The target is the uncharacterized protein ORF116 from Acidianus filamentous virus 1.

Target sequence: MGSYLLNGFSPAMLASGHSVVFFNQIPDVMLCGALTSDELVNAIGHKSTINLINRICQTNLKENRIQVMLQDGDEAFIVVVTERLEEGKVLSDEEITKMFEDGKIKIYYARVHSVV

Starting minibinder sequence: DYYQGMVLVVFRLGDNYIVVSLTSTYPKGAKDPSRLDKKPTNVVVSIVDENDNVLSQRIITIRPKSSKEAAEKMVRIALAVLQ

A model of the two together, with the target as the first chain:
């Protein structure tokens, strides 16, 4: 089982030709808890998204542009940001809270199952 | 306070994908979960290319009794599209 940090999902990421994927929206505290583990593979290559996650979770992640093929039993934490972020801008706690309230940041937990 | 859930069934079809999807919401601390299993639920059936463009799309209504049953019905829909 692999565990990944992603900034999006596409059917092309599925290794199996027949898959079922369950997504559940989760709060930021669950993402931050998952980031305390060394087993989570970062695959987010967007520096702005990484900076945002580091701000939210008080982490020191670096962008890591890699391609991921999700296998049976894999899981992912997916951070979706729908607002364009200026490079280098440091958001206040209040600004981050408002982005969550406005639905501009959403976090999902995904589980992948291959169907035969 | 609401959380969103989604189930995707994805079957490869040549260079394209059959995507059968269902999105639901559930309030934190829902008081009537039994009503969820008796509501008609819309499932979106899409053909998507390798660049995530939607080539075609239609809606099928199902009445699942659980999330597991919903996923099973969605797999049957994807199989029917694939033939």
């Amino acid at each position: 089982m692999g565990s990944y940090l992603l900034n999006g999902f596409s059917p092309a990421m599925l290794a199996s030709g027949h898959s079922v994927v369950f997504f559940n929206q989760i709060p930021d505290v669950m993402l931050c808890g998952a980031l305390t583990s060394d087993e989570l593979v970062n695959a987010i290559g967007h520096k702005s998204t990484i900076n945002l996650i580091n701000r939210i979770c008080q982490t020191n992640l670096k962008e890591n542009r890699i391609q991921v093929m999700l296998q049976d039993g894999d899981e992912a934490f997916i951070v979706v940001v729908t607002e364009r972020l200026e490079e280098g801008k440091v958001l206040s706690d209040e600004e981050i809270t408002k982005m969550f309230e406005d639905g501009k940041i959403k976090i999902y937990y995904a589980r992948v199952h291959s169907v035969v | 306070d609401y959380y969103q859930g989604m189930v995707l069934v994805v079957f490869r079809l040549g260079d394209n994908y059959i995507v059968v999807s269902l999105t639901s919401t559930y309030p934190k601390g829902a008081k009537d979960p039994s009503r969820l299993d008796k509501k008609p639920t819309n499932v979106v059936v899409s053909i998507v290319d390798e660049n995530d463009n939607v080539l075609s799309q239609r809606i099928i209504t199902i009445r699942p009794k659980s999330s597991k049953e919903a996923a099973e019905k969605m797999v049957r829909i994807a199989l029917a599209v694939l033939q």

Nothing here is measured in a lab: every structure and outcome is a computational prediction.

Can you predict how the binder replacements V7Y and V9H affect complex formation with the target?

Prediction: Complex formation is strongly disfavoured, so the starting sequence remains the working design. In the binder's first strand, V7 rests against target F22 and V9 against target V20. The new side chains keep these contacts, while Y7 also reaches V20 and H9 hydrogen-bonds to target H18. However, binder Y3 loses target P27 and binder L8 loses target F9, suggesting that the added bulk unsettles the strand.

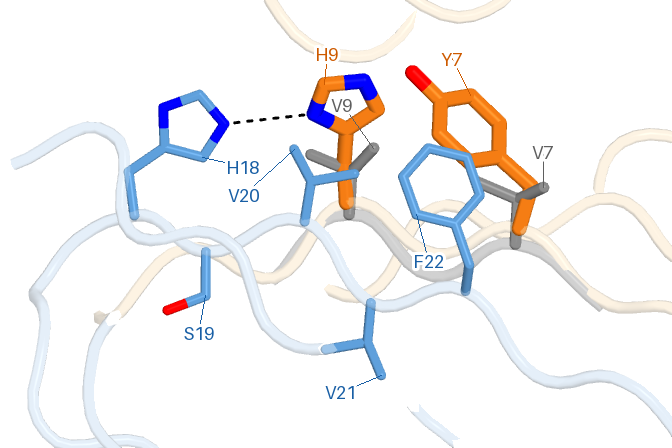
V7Y and V9H beside target H18, V20 and F22, with old side chains in gray, new ones in orange and target residues in blue. The close-ups each come from a single predicted structure, whose polar contacts are dashed; a bond that most other predictions lack is treated as absent in the text.

What's the verdict on V10L with F11Q?

Prediction: Very unfavourable, with much weaker binding expected. In the working design, V10 nestles against target P11 and L14 and pairs its backbone with target S19, while F11 lies against target H18. The variant cannot be placed reliably on the target, so there are no new contacts to explain the result.

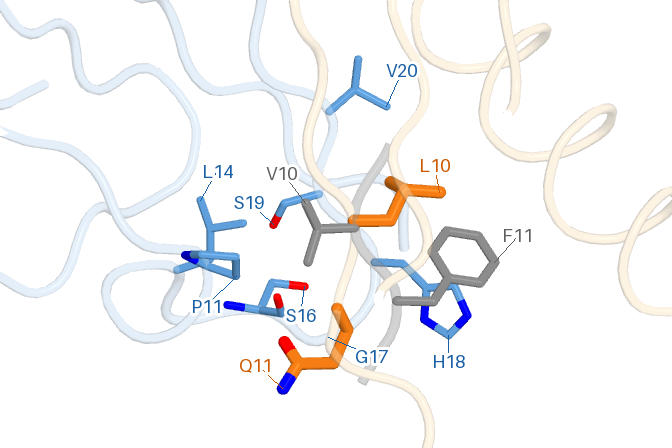
V10L and F11Q with target P11, L14, H18 and S19.

What happens to binding of the target when the binder carries V10I and K68L?

Prediction: Binding probably deteriorates slightly. I10 keeps valine's contacts and also reaches target F9, but binder Y17 loses target A12. Position 68, in the binder's helix, makes no lasting contact with either side chain. Mild crowding around I10 is possible, though the replacements are not tested separately.

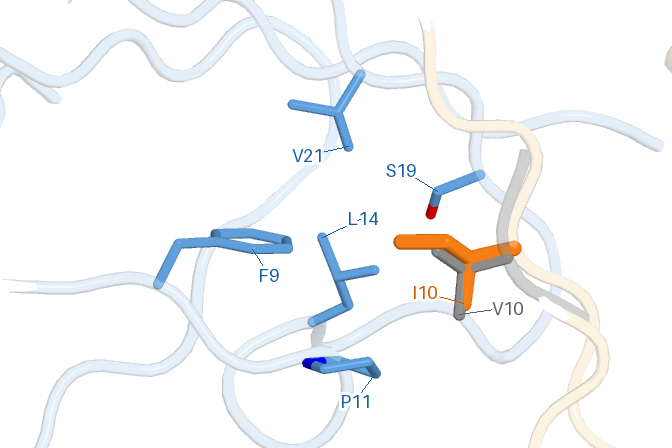
V10I with target F9, P11, L14 and S19.

How do you expect G5S and V10I to affect complex formation?

Prediction: Complex formation is essentially unaffected, and neither replacement is kept. Binder G5 only grazes target F23 and N24, whereas serine's hydroxyl hydrogen-bonds to N24. I10 again reaches target F9, while binder L8 loses it. Isoleucine seems tolerable here, but the added contacts bring no net benefit.

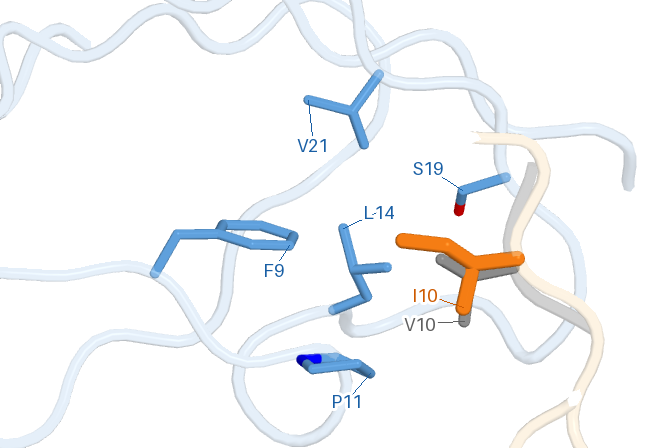
V10I among target F9, P11, L14 and V21.

What's the verdict on M6V with V75I?

Prediction: Neutral, with modelled binding about unchanged. Like methionine, V6 lies against target F23 and shares backbone hydrogen bonding with it, so a shorter hydrophobic side chain appears sufficient. In the helix, I75 turns a glancing contact with target V20 into closer packing. The working design stays as it is.

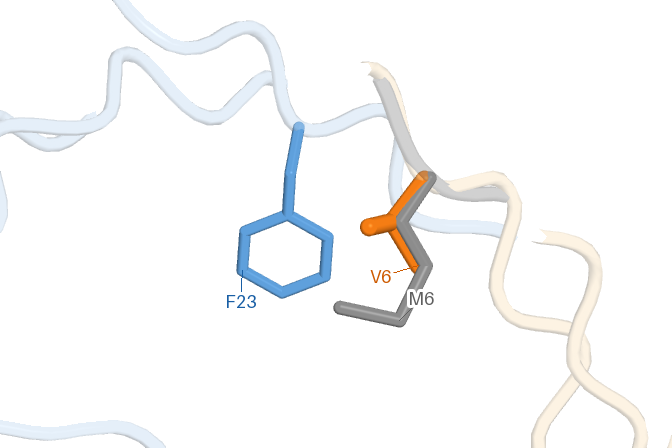
M6V beside target F23.

What happens to binding when the binder carries Q4E and L79R?

Prediction: Binding probably improves, and this variant becomes the working design. E4 retains glutamine's hydrogen bonding with target Q25, and its carboxylate adds a salt bridge to target K106 and a hydrogen bond to target Y108. In the helix, L79 has no stable partner, whereas the long arginine hydrogen-bonds to the backbone of target V116. Either replacement, or both, could supply the gain.

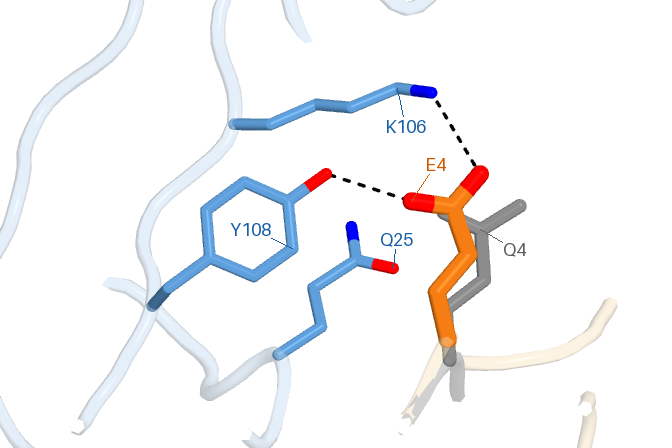
Q4E with target Q25, K106 and Y108.

Can you predict the effect of E4W and V19M on complex formation?

Prediction: Complex formation stays much the same, and the variant is set aside. W4 gives up the salt bridge to target K106 and the hydrogen bond to Y108, instead laying its ring against target F23 and Y108. Aromatic packing may compensate for the lost polar contacts. Position 19, in the binder's second strand, only brushes target P11 before and after.

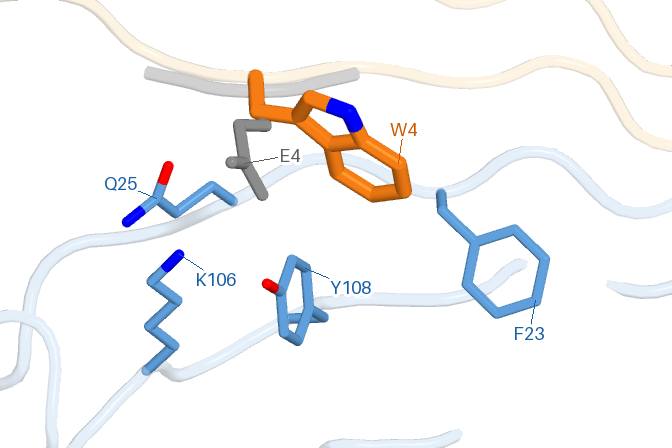
E4W with target F23, Q25, K106 and Y108.

What's the verdict on L8E with R79E?

Prediction: Neutral, with no clear change in expected binding, so L8 and R79 stay. E8 loses leucine's contact with target F9 but still meets target F23 and pairs with the backbone of target V21. E79 drops the hydrogen bond to target V116. The contacts do not explain why these losses cost so little.

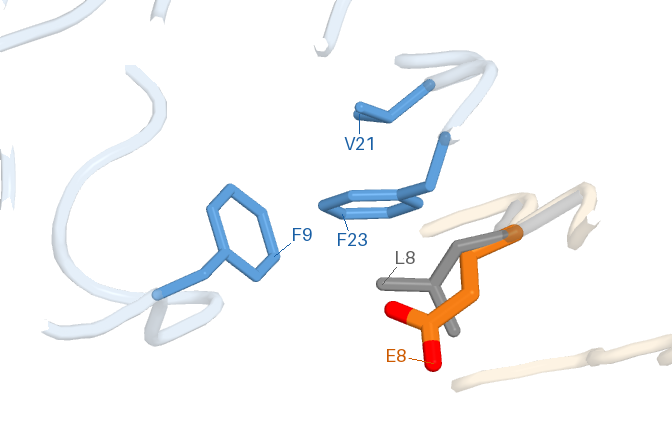
L8E with target F9, V21 and F23.

What happens to binding when the binder carries V9I and V10S?

Prediction: Binding probably deteriorates. I9 sits against target V20 just as valine does. S10 preserves backbone pairing with target S19 but loses the packing against target L14, and binder A71 also parts from target F22. A small polar serine plausibly covers the hydrophobic surface poorly, though V9I may contribute.

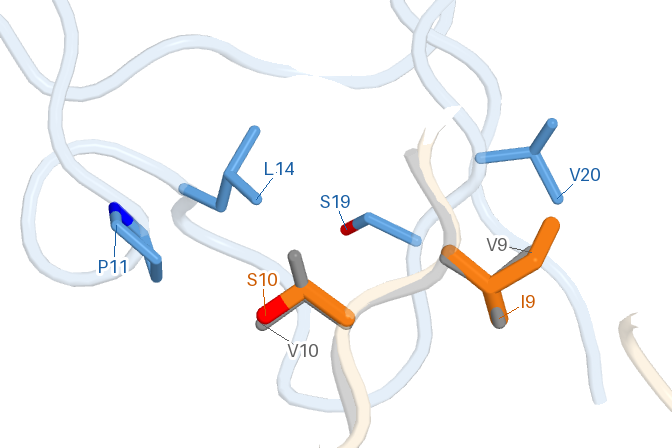
V9I and V10S with target P11, L14, S19 and V20.

How do you expect A71S and V75K to affect complex formation?

Prediction: Complex formation is strongly disfavoured. Both positions lie in the binder's helix. A71 touches target F22, a contact that serine does not maintain, while K75, like valine, only skims target V20. Binder V9, F11 and R79 also lose their respective contacts with target V20, V115 and V116. A hydroxyl and a charge may be poorly accommodated beside this hydrophobic patch.

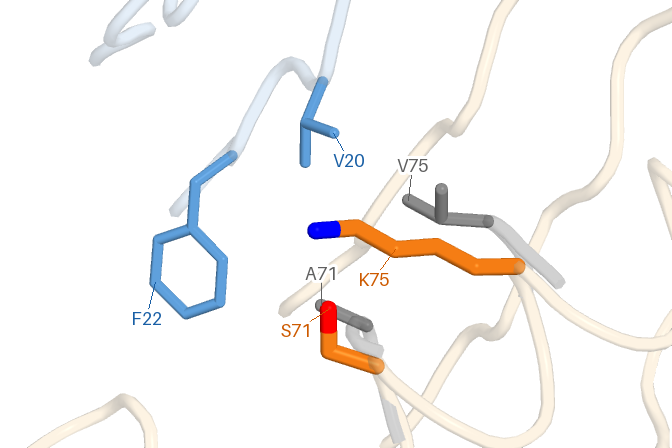
A71S and V75K with target V20 and F22.

What's the verdict on Y17F with G29D?

Prediction: Favourable, with stronger binding expected, and both replacements join the working design. In the second strand, F17 covers target P11 and A12 as tyrosine does, and a ring without a hydroxyl may better suit these nonpolar residues. Loop position 29 has no persistent target contact either way. Binder Y26 gains a hydrogen bond to target N24, but the contacts do not reveal which replacement matters.

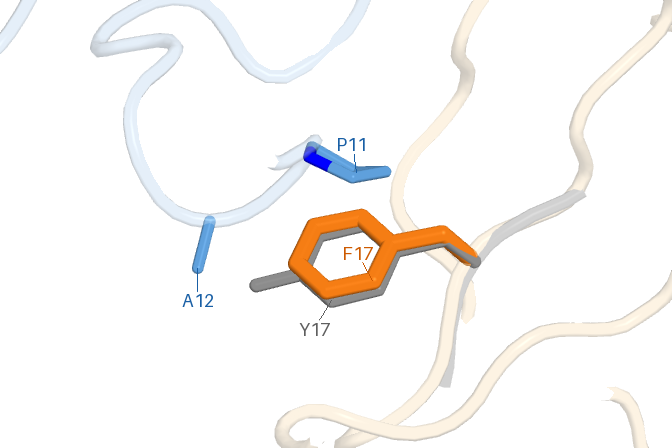
Y17F beside target P11 and A12.

What happens to binding when the binder carries M6Y and F11N?

Prediction: Binding probably deteriorates sharply. Y6 keeps methionine's contacts with target F23 and extends to target Y108. N11 still touches target H18 and adds a hydrogen bond to it. Elsewhere, binder Y3 loses target I26 and P27, and binder V9 loses target V20. Extra bulk at position 6, loss of the ring at 11, or both may disturb how the strand sits.

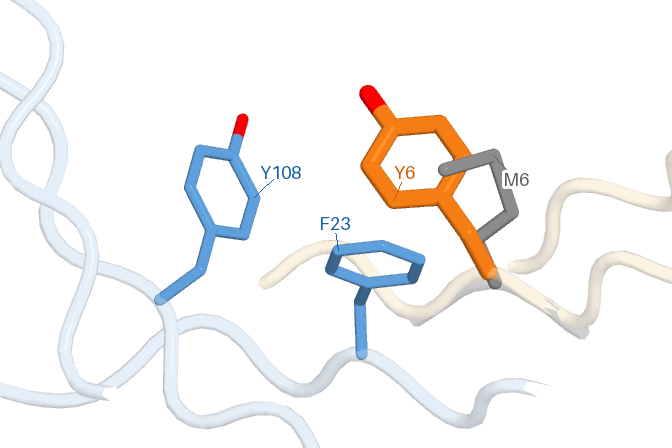
M6Y with target F23 and Y108.

Can you predict the effect of E4Q and M6L on complex formation?

Prediction: Complex formation is largely unaffected, and the working design stands. L6 reproduces methionine's contacts with target F23. Q4 keeps its hydrogen bonding with target Q25 but gives up glutamate's links to target K106 and Y108. The salt bridge therefore seems dispensable, at least alongside L6.

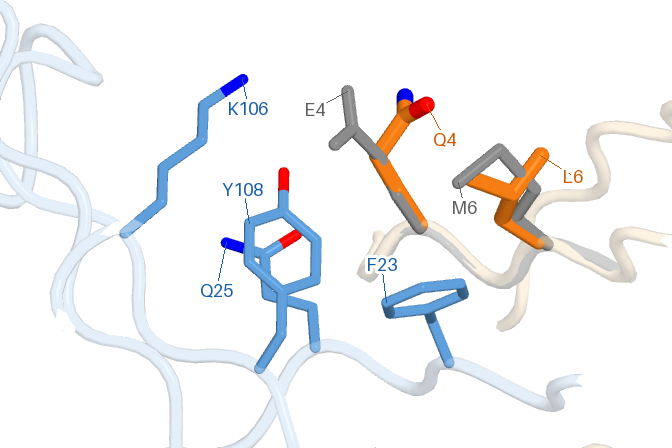
E4Q and M6L with target F23, Q25, K106 and Y108.

What's the verdict on E4Q with Y26N?

Prediction: Unfavourable, with weaker modelled binding. Y26, in the binder's second strand, hydrogen-bonds to target N24 and the backbone of Q25. Neither the shorter N26 nor Q4 holds on to the target. The binder's N-terminal end shifts, with Y3 leaving target Q25, I26 and P27, and Y2 meeting target F9 and P11. Since E4Q is tolerated in the previous variant, losing Y26 is the likelier cause.

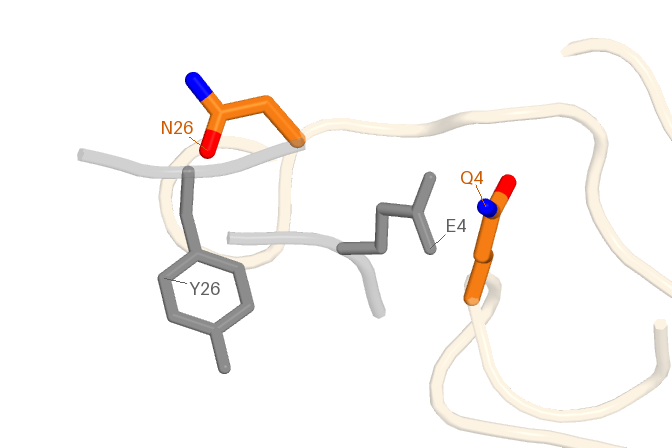
E4Q and Y26N, with the old binder superimposed on the new pose and no target residue near enough to draw.

What happens to binding when the binder carries Y26S and D52H?

Prediction: Binding probably deteriorates. S26 loses tyrosine's hydrogen bonds to target N24 and Q25. In a binder loop, D52 hydrogen-bonds to target S10, which H52 merely grazes. Binder Y3 again moves from target Q25, I26 and P27 towards F9. The repeated shift suggests that Y26 helps position the binder, although D52H may add to the loss.

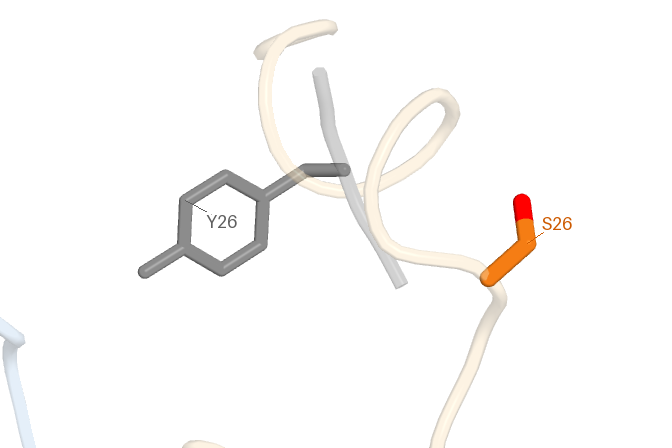
Y26S, with the old binder overlaid on the new pose and no target residue close enough to show.

How do you expect V10L and F11L to affect complex formation?

Prediction: Complex formation is disfavoured. L10 keeps valine's contacts and adds target G17, and L11 still meets target H18. However, binder F17 loses target P11 and A12, and binder D52 loses its hydrogen bond to target S10. The longer side chain at 10 may displace these neighbours, though the missing ring at 11 could also matter.

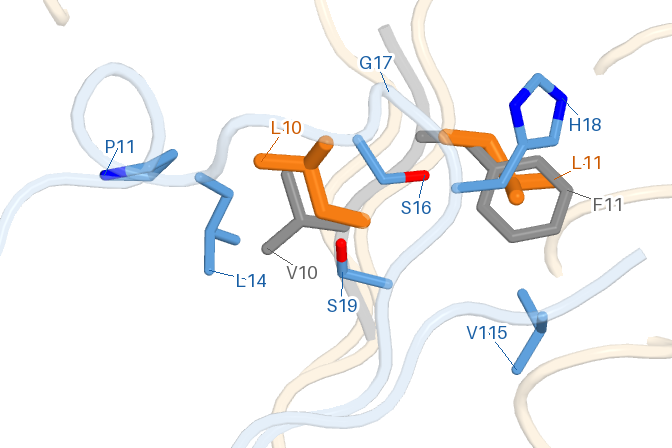
V10L and F11L with target P11, L14, G17 and H18.

What's the verdict on A71L with R79M?

Prediction: Neutral, with computed binding about level, and neither replacement is kept. L71 contacts target V20 where alanine contacts F22, so the helix still presents a nonpolar group to this patch. M79 lacks arginine's hydrogen bond to target V116, again suggesting that this bond is not essential.

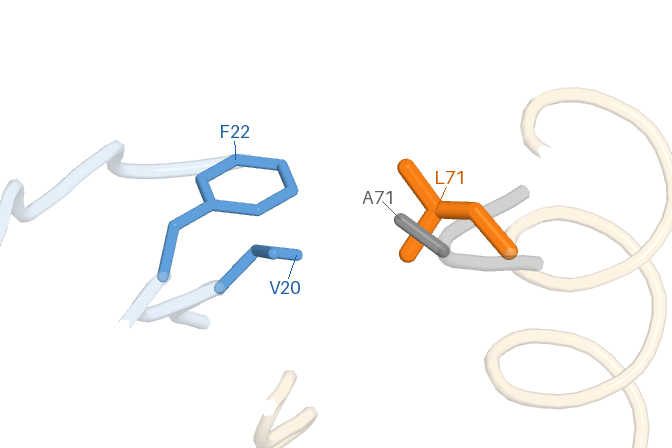
A71L with target V20 and F22.

What happens to binding when the binder carries M6I and V81E?

Prediction: Binding probably improves slightly, and both replacements are carried forward. I6 retains methionine's packing and backbone pairing with target F23, while helix position 81 has no lasting target contact before or after. Isoleucine's branched side chain generally suits strands, but the contacts themselves do not explain the small gain.

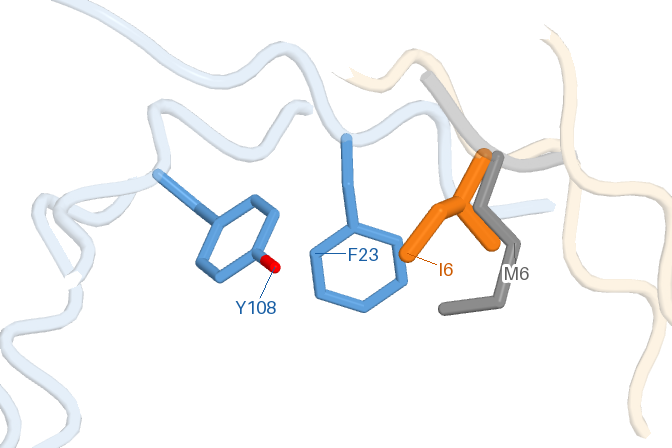
M6I with target F23 and Y108.

The best design overall carries Q4E, M6I, Y17F, G29D, L79R and V81E. It ranks far above the starting sequence, and its interface is predicted with confidence.

Final sequence: DYYEGIVLVVFRLGDNFIVVSLTSTYPKDAKDPSRLDKKPTNVVVSIVDENDNVLSQRIITIRPKSSKEAAEKMVRIARAELQ

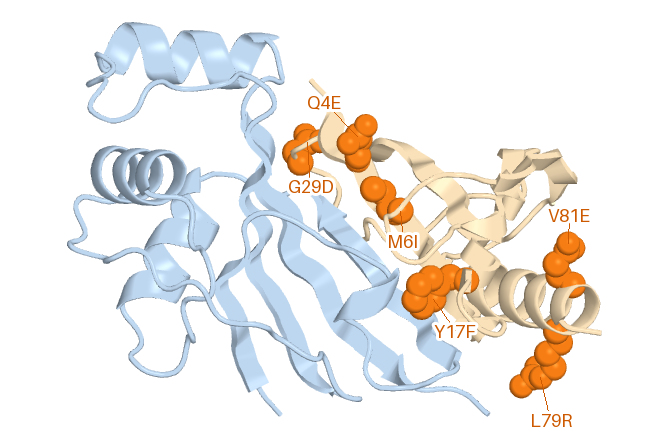
The whole final complex, with the target in pale blue, the binder in pale orange and side chains that differ from the start as orange spheres.

The predictions favour a binder whose first strand pairs with the target's backbone, with positions 4, 6, 8, 10 and 12 meeting target Q25, F23, V21, S19 and G17. Because replacements come in pairs, individual side-chain preferences remain inferences. Along this strand, the favoured pattern is compact valines at 7 and 9 against target F22 and V20, valine at 10 against target P11 and L14, and phenylalanine at 11 against target H18. Position 6 accepts several nonaromatic hydrophobic side chains. Glutamate at 4 complements target K106 and Y108, though tryptophan and glutamine can be tolerated.

Beyond that strand, the predictions favour phenylalanine at binder position 17 over target P11 and A12, tyrosine at 26 reaching target N24 and Q25, and nonpolar residues at 71 and 75 near target V20 and F22. Arginine at 79 appears optional. They disfavour variants that put large rings at both 7 and 9, place leucine or serine at 10, replace F11, shorten Y26, or make both 71 and 75 polar, even when a new side chain gains a hydrogen bond of its own.